The target in this talk was an HTH araC/xylS-type domain-containing protein from Actinomycetes. Proteins of this family are typically transcription regulators that grip DNA through helix-turn-helix motifs.

Target sequence: MSIARHRQTRPDTAETSGAAELSASETAAEQAARLLTEAPERDWRLRDLAALVHLSVSQLGRVFAQRFGMPPMRYLAHVRARRLAELLVETDLPIGVAMSRVGWHSRGHAARQFTAIVGVSPSNYRRTAVDRTICSETNTRSSASPGSPATRPGAP

The site was mostly helical. One stretch ran from Ala65 to Arg82 and offered Phe68, Met70, Tyr75, His78 and Val79 as greasy or aromatic surface, with the positive charges of Arg67, Arg74 and Arg82 set among them. Beside it lay a second patch, Ala116 to Gly119, and Arg34 and Thr37 sat at the edge.

The binder was a 67-residue miniprotein that met this surface with its helices 2 and 3.

Starting binder: MSRLERIMAEGRKQRTPEGLGRVYKEFERMLAEVKDEEERARMEKEFNVFFFQQFVIAEDLDKRRRR

Predicted starting complex, target first:
């Protein structure tokens, strides 16, 4: 990767900045998201993230939400939830240990955030992932249960 | 069919975090128009589960393309 990418800013950004921006994908918002994705376990503070991408906290919040539809710290929570969900399925780590691995150090807080994002508790997610695997293998259109809605049809 | 279902269908088509971000914004606009607090909570819970699944897929696809 050529570090001399700075040379591209001199002529291309004069009149056709829109075209130059189209070719460059490393916006500050994208760089911030990459940082969060690569090291979600770090104790990120919004001001530290903003400093790394050379923006004010206020600017980072705006451009990040504009690009990703949510604030940076909410995005981080989604990355952490993804990583926790993977650990819950791939390992037998105690749930609290898995939470700590992804940067969540308060179990109550982590459980609430995971549940808000994923829709089920961490323990239920682990159990459901096992059921999902079993259901996937046996779900050869058996969901076409006799066409009788007499069983729990209430969850439409 | 419902507006929520249409938003989620659009979300399933997204292959990048940027595209999912637009879908998230559309959901928030729809949610702001819903007056009933219980309906809002129910819709938010349903969308969050869906969005998380799409977020995981889009991030995985984006990482593969960057490799």

Every verdict on binding here came from a computed interface score, and the structures were models too; nothing was measured.

## E18N

The E18N mutation, in helix 2, left the modelled interaction about as strong as before, so the starting design remained the running best. Glu18 had lain against the target's Arg67 and formed a salt bridge with it, but it also sat near the target's Glu30, a like charge. Asn18 kept only the contact with Arg67. Perhaps losing an attraction and a repulsion together roughly balanced out.

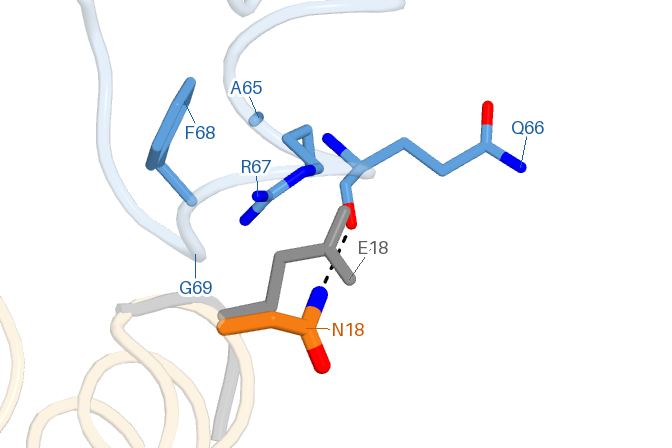
E18N with the old binder laid onto the new pose, near the target's Arg67 and Phe68; the old side chain is gray, the new one orange and the target's residues blue. The close-ups each come from a single predicted structure, whose polar contacts are dashed; the text follows the consensus of the predictions, so the two can differ.

## N48W

With N48W, in helix 3, the modelled interaction became far weaker, and the starting design stayed in place. The side chain of Asn48 had made a hydrogen bond to the backbone of the target's Ala116. In the mutant the binder could not be placed with any confidence, so its new contacts could not be read. Tryptophan is much larger than asparagine and lacks its amide group, which probably made it a poor substitute here.

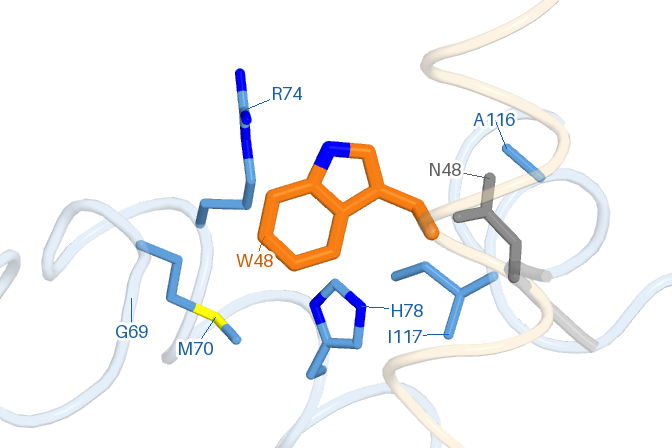
N48W beside the target's Ala116, Ile117 and His78.

## E18P

The E18P mutation returned to helix 2, and the modelled interaction grew much stronger. This mutant became the running best. Pro18 still touched the target's Arg67, without the salt bridge, and it was no longer a negative charge near Glu30. It also reached the target's Phe68, which neither Glu18 nor Asn18 had done. That extra nonpolar contact may be what separated proline from asparagine.

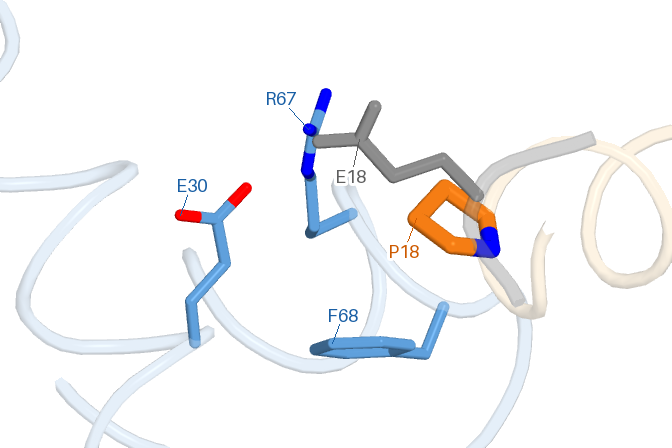
E18P beside the target's Glu30, Arg67 and Phe68.

## V56W

Adding V56W to the running best made the modelled interaction far weaker, so E18P went forward alone. Val56, in helix 3, had rested against the target's Arg82. Trp56 touched His78, Val79 and Arg82, but the whole binder shifted. Phe55 gained Met70 and Asp62 gained a salt bridge with Arg67, while Arg66 came near Arg67, a like charge. Pro18 lost Phe68, Lys25 lost Gly69 and Phe51 lost His78. The likely cause was bulk: in this version of the binder, the large ring seems to have cost more contacts elsewhere than it earned.

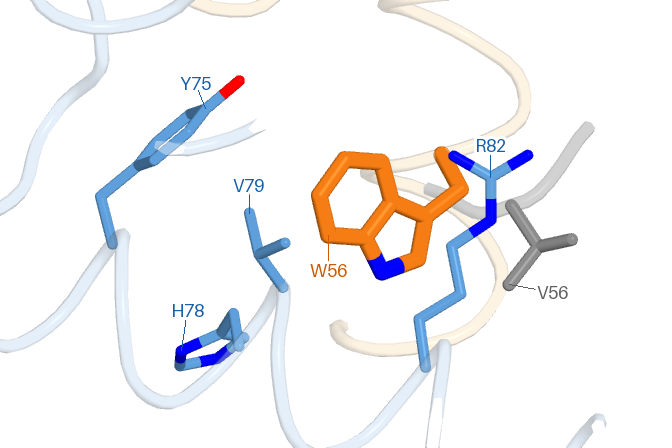
V56W beside the target's Tyr75, His78, Val79 and Arg82.

## F52R

F52R, in helix 3, also left the modelled interaction far weaker, and the running best did not change. Phe52 had been buried against the target's Ala81, Arg82, Ile117 and Val118. The mutant had no trustworthy placement, so nothing could be said about what Arg52 touched. A positive charge was probably a bad match for a largely nonpolar pocket that already had an arginine at its rim.

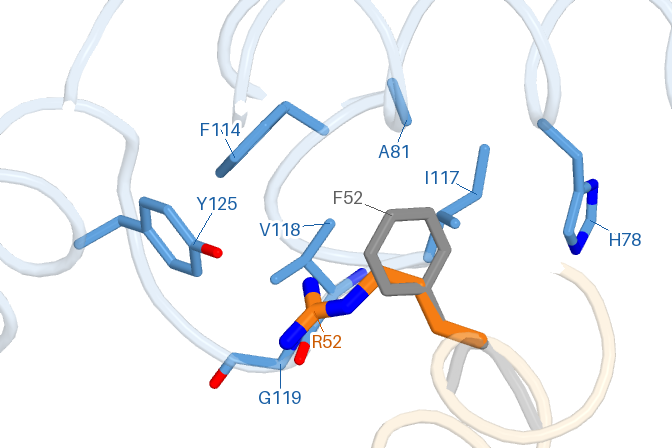
F52R, with the variant laid onto the earlier design's pose, near the target's Ala81, Ile117 and Val118.

## V49Y

The V49Y mutation gave a weaker modelled interaction, and E18P was still the only change carried forward. Val49, in helix 3, had made light contact with the target's Ile117, Val118 and Gly119. Tyr49 kept only a faint touch on Val118, though Pro17 picked up a contact with Tyr75. The larger, more polar side chain apparently did not fit closely against this patch.

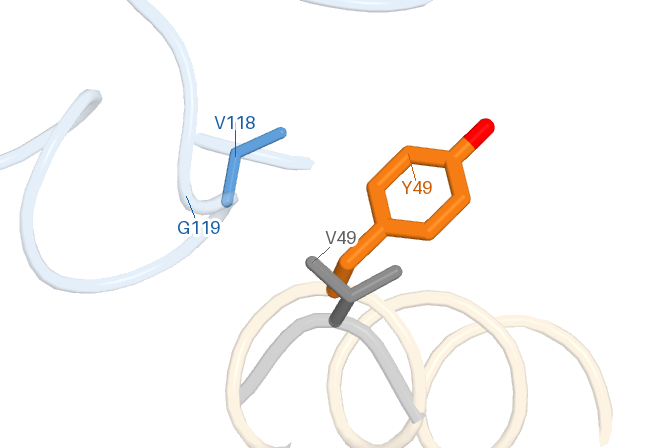
V49Y beside the target's Val118 and Gly119.

## V49P

At the same position, V49P made the modelled interaction stronger, and E18P + V49P became the running best. Where valine had only brushed the target, Pro49 sat firmly against Val118 and Gly119. A compact, nonpolar side chain seems to suit this spot better than a large one. Proline often disturbs a helix, so this gain belonged to the position and was no general rule.

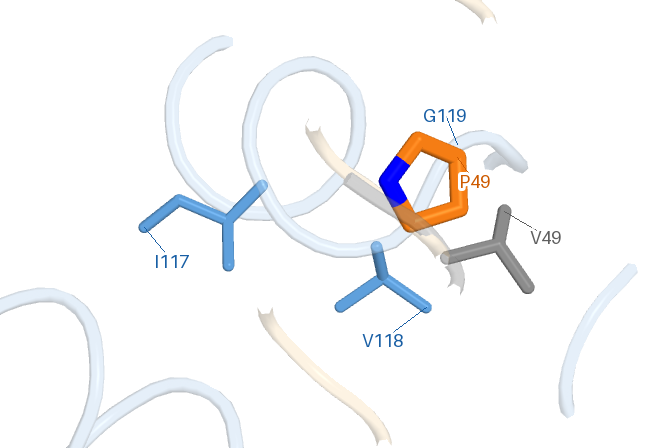
V49P beside the target's Ile117, Val118 and Gly119.

## Q53F

Q53F, in helix 3, turned the modelled interaction far weaker, so the running best kept its glutamine. Neither Gln53 nor Phe53 held a lasting contact with the target. The binder's pose moved, however, and two polar links disappeared: the salt bridge from Glu28 to the target's Arg74, and the hydrogen bond from Asn48 to the backbone of Ala116. Those losses fit the result, but the contacts did not show why a phenylalanine at 53 caused the shift.

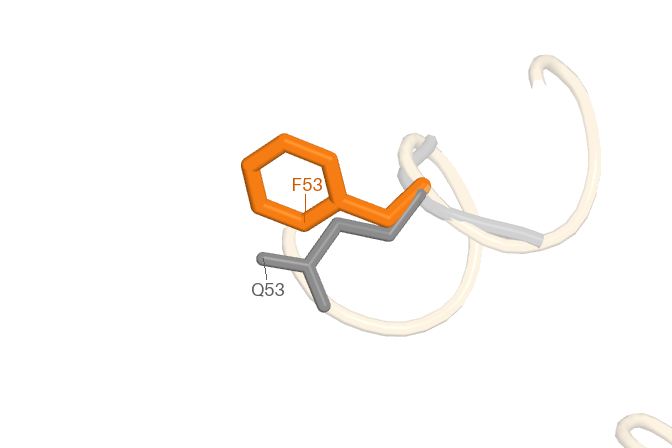
Q53F with the old binder laid onto the new pose, where no target residue is close enough to be drawn.

## P18E

The P18E mutation put the original residue back at position 18, now alongside V49P, and the modelled interaction weakened. Proline was kept. Glu18 recovered its salt bridge with the target's Arg67, but it lost Phe68 and was again close to Glu30. Lys63 also came near Arg82, another pair of like charges. As before, the salt bridge did not appear to make up for the repulsion and the missing nonpolar contact.

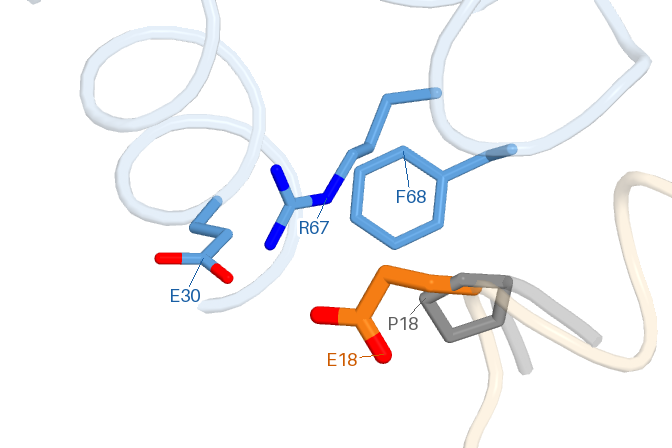
P18E beside the target's Glu30, Arg67 and Phe68.

## P17L

With P17L, in helix 2, the modelled interaction became stronger, and the running best was now P17L + E18P + V49P. Both Pro17 and Leu17 rested against the target's Phe68. The only other listed change was Lys63 drawing near Arg82, which should not help. Leucine's larger nonpolar side chain may have covered Phe68 better, but the contacts alone did not establish that.

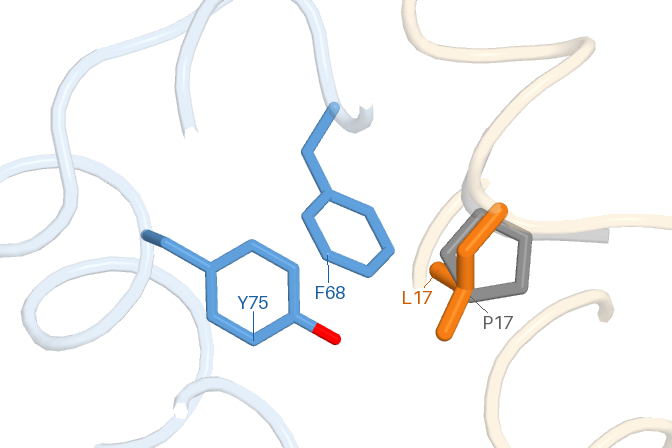
P17L beside the target's Phe68 and Tyr75.

## E59Q

E59Q, in helix 3, brought no real change in the modelled interaction, and Glu59 was retained. In the running best, Glu59 formed a salt bridge with the target's Arg82; Gln59 replaced it with a hydrogen bond to the same residue. Asp60 also paired with Arg82, which may be why giving up one negative charge mattered so little.

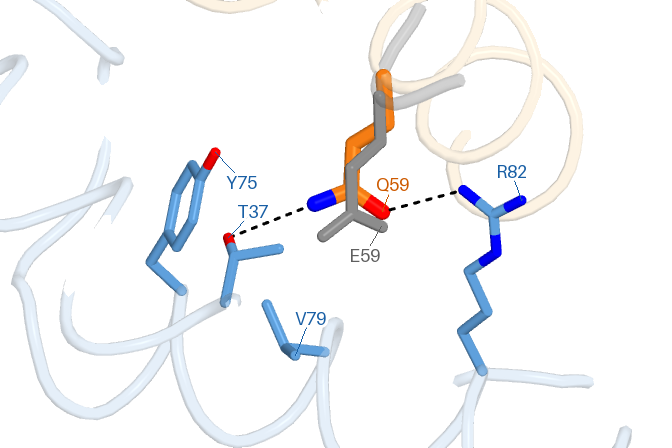
E59Q beside the target's Thr37, Tyr75, Val79 and Arg82.

## F52M

The F52M mutation made the modelled interaction far weaker, and the running best held on to Phe52. This was a gentler swap than the earlier arginine, since methionine is also nonpolar. Even so, the mutant lost any reliable placement against Ala81, Arg82, Ile117 and Val118. Because methionine has no ring, the pocket may need an aromatic side chain and not just a greasy one.

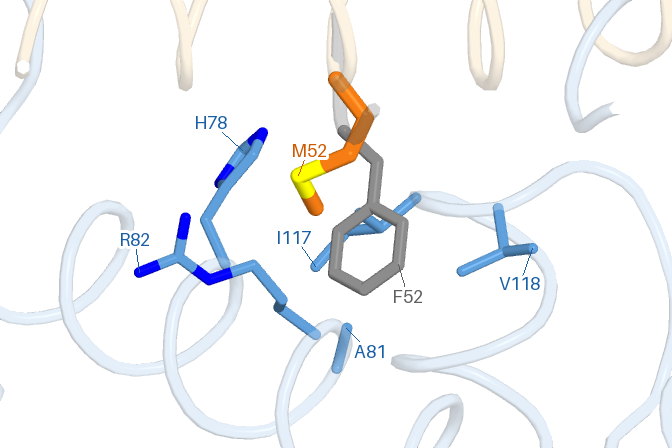
F52M beside the target's Ala81, Arg82, Ile117 and Val118.

## Q53H

Q53H left the modelled interaction level with the running best, which was not replaced. Neither Gln53 nor His53 kept a lasting contact with the target. Both are polar, unlike the phenylalanine that had done badly here, and that may be why histidine was tolerated.

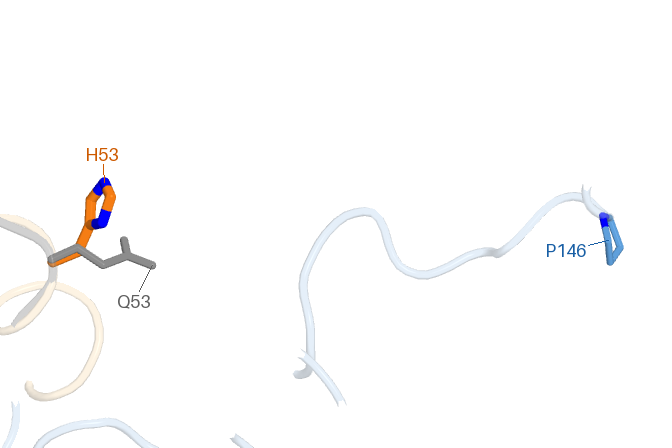
Q53H, with the target's Pro146 drawn nearby.

## F51Y

F51Y, in helix 3, had next to no effect on the modelled interaction, so Phe51 stayed. The pose moved, yet Tyr51 still lay against Met70 and His78 of the target, just as Phe51 had. Keeping the aromatic ring probably preserved what mattered.

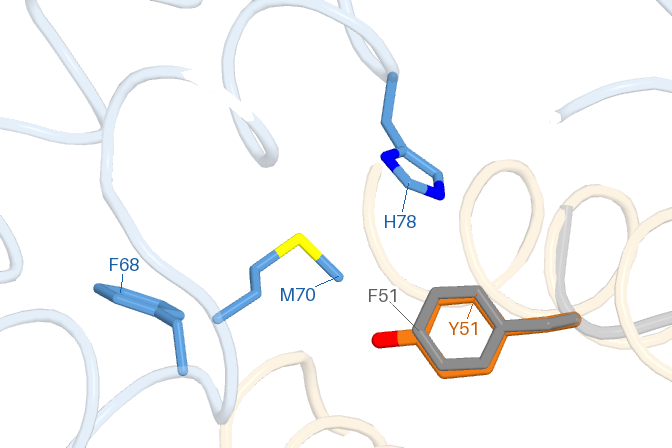
F51Y beside the target's Phe68, Met70 and His78.

## V56W, on the newer binder

V56W was tried again, this time on P17L + E18P + V49P, and the modelled interaction held steady. The running best kept Val56. That valine touched Arg82 and also made a hydrogen bond to it through its own backbone. Trp56 met Arg82, Ala85 and Glu86, while the backbone hydrogen bond was no longer seen. The added surface may have offset that loss. The same mutation had been very costly earlier, and the contacts did not reveal which of the later changes made the difference.

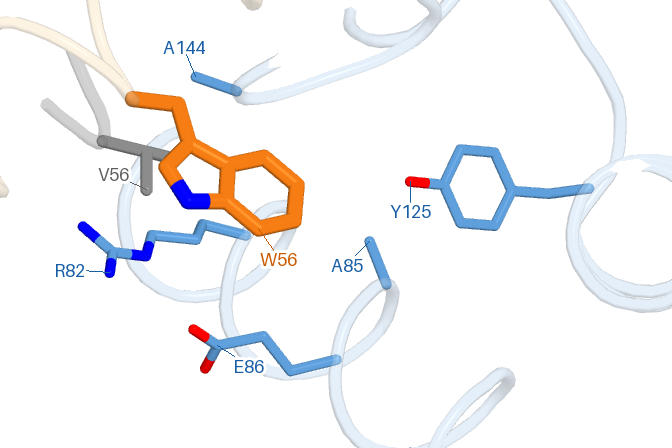
V56W on the newer binder, beside the target's Arg82, Ala85 and Glu86.

## F51L

F51L produced a far weaker modelled interaction, and Phe51 was kept. Leu51 lost Met70 and had only a slight touch on His78. Leucine is nonpolar but has no ring, so greasiness alone seems not to have been enough at this position.

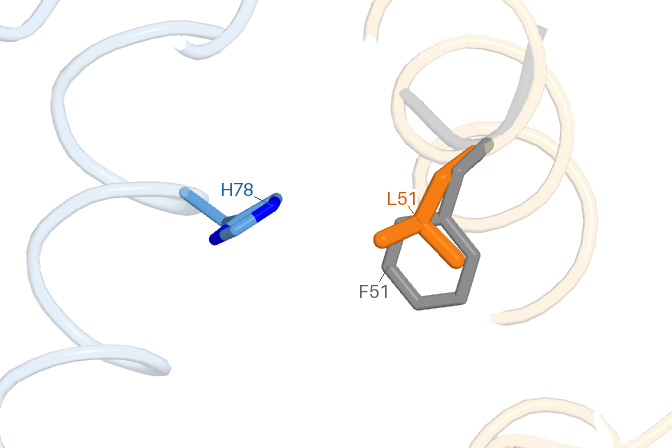
F51L with the old binder laid onto the new pose, beside the target's His78.

## K25Q

The K25Q mutation, in helix 2, made no clear difference to the modelled interaction, and Lys25 remained. Both side chains rested against the target's Gly69. Gln25 added a hydrogen bond from its side chain to the backbone of Ala65, but gave up a positive charge. Whether those two effects cancelled could not be told from the contacts.

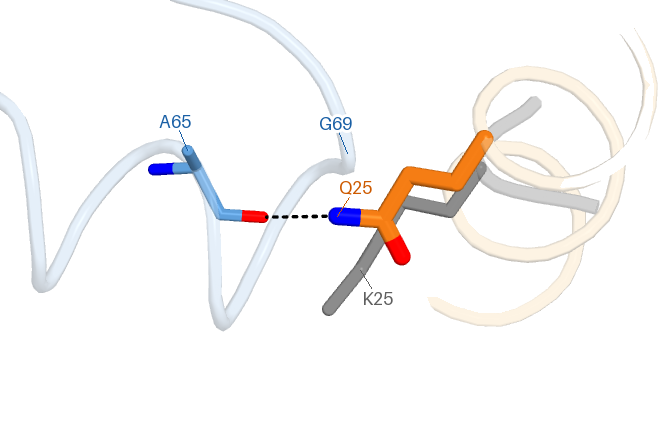
K25Q beside the target's Ala65 and Gly69.

## F51S

With F51S the modelled interaction became far weaker, and the running best again stood. Ser51 had no lasting contact with the target, and the pose shifted. Phe55 gained Met70 and Glu59 gained Tyr75, but Pro18 lost Phe68, Tyr24 lost Met70 and Lys25 lost Gly69. A small polar side chain probably could not fill the space left by the ring.

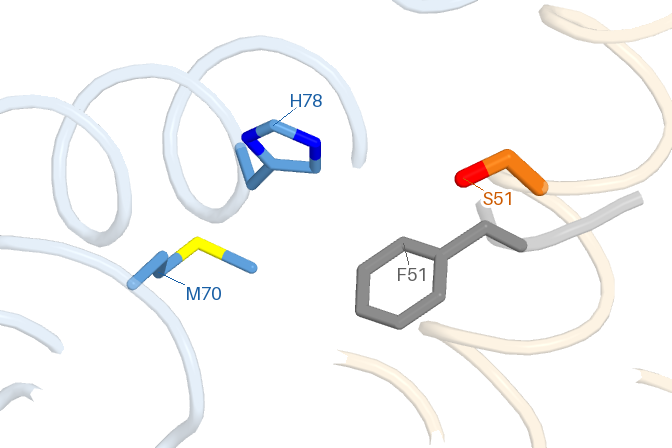
F51S beside the target's Met70 and His78.

## Where the binder ended

The overall best was P17L + E18P + V49P, with a modelled interaction much stronger than the starting design's and a confidently predicted interface.

Final binder: MSRLERIMAEGRKQRTLPGLGRVYKEFERMLAEVKDEEERARMEKEFNPFFFQQFVIAEDLDKRRRR

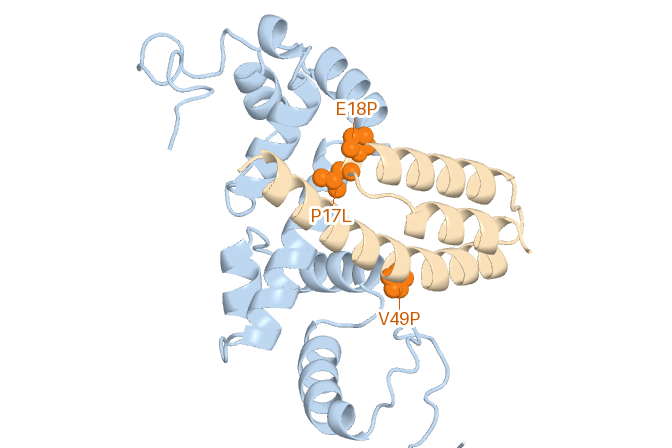
The whole final complex, with the target in pale blue, the binder in pale orange and the side chains that differ from the start as orange spheres.

## What this target wants from a binder

The predictions favored a helix 3 built around two aromatic residues. Position 52 needed phenylalanine against Ala81, Arg82, Ile117 and Val118; arginine and methionine both failed there in the model. Position 51 needed an aromatic ring against Met70 and His78: tyrosine served as well as phenylalanine, while leucine and serine did not. Phe55 met Tyr75, His78 and Val79, but it was never varied.

Close to the Ala116 to Gly119 patch, the predictions favored asparagine at 48, though only tryptophan was tried against it, and compact proline at 49 over valine or tyrosine. In helix 2, they favored nonpolar side chains facing Phe68, with leucine at 17 and proline at 18. A glutamate at 18 could pair with Arg67, but it sat near Glu30 and was predicted to bind less well than proline in both backgrounds.

Around Arg82, acidic residues at 59 and 60 looked suitable; glutamine did equally well at 59, and 60 was untested. Position 25 accepted lysine or glutamine. The main things to avoid were charge in the Phe52 pocket, loss of the ring at 51, and phenylalanine at 53, where glutamine or histidine was tolerated. Tryptophan at 56 called for caution, since its predicted effect depended on the rest of the binder.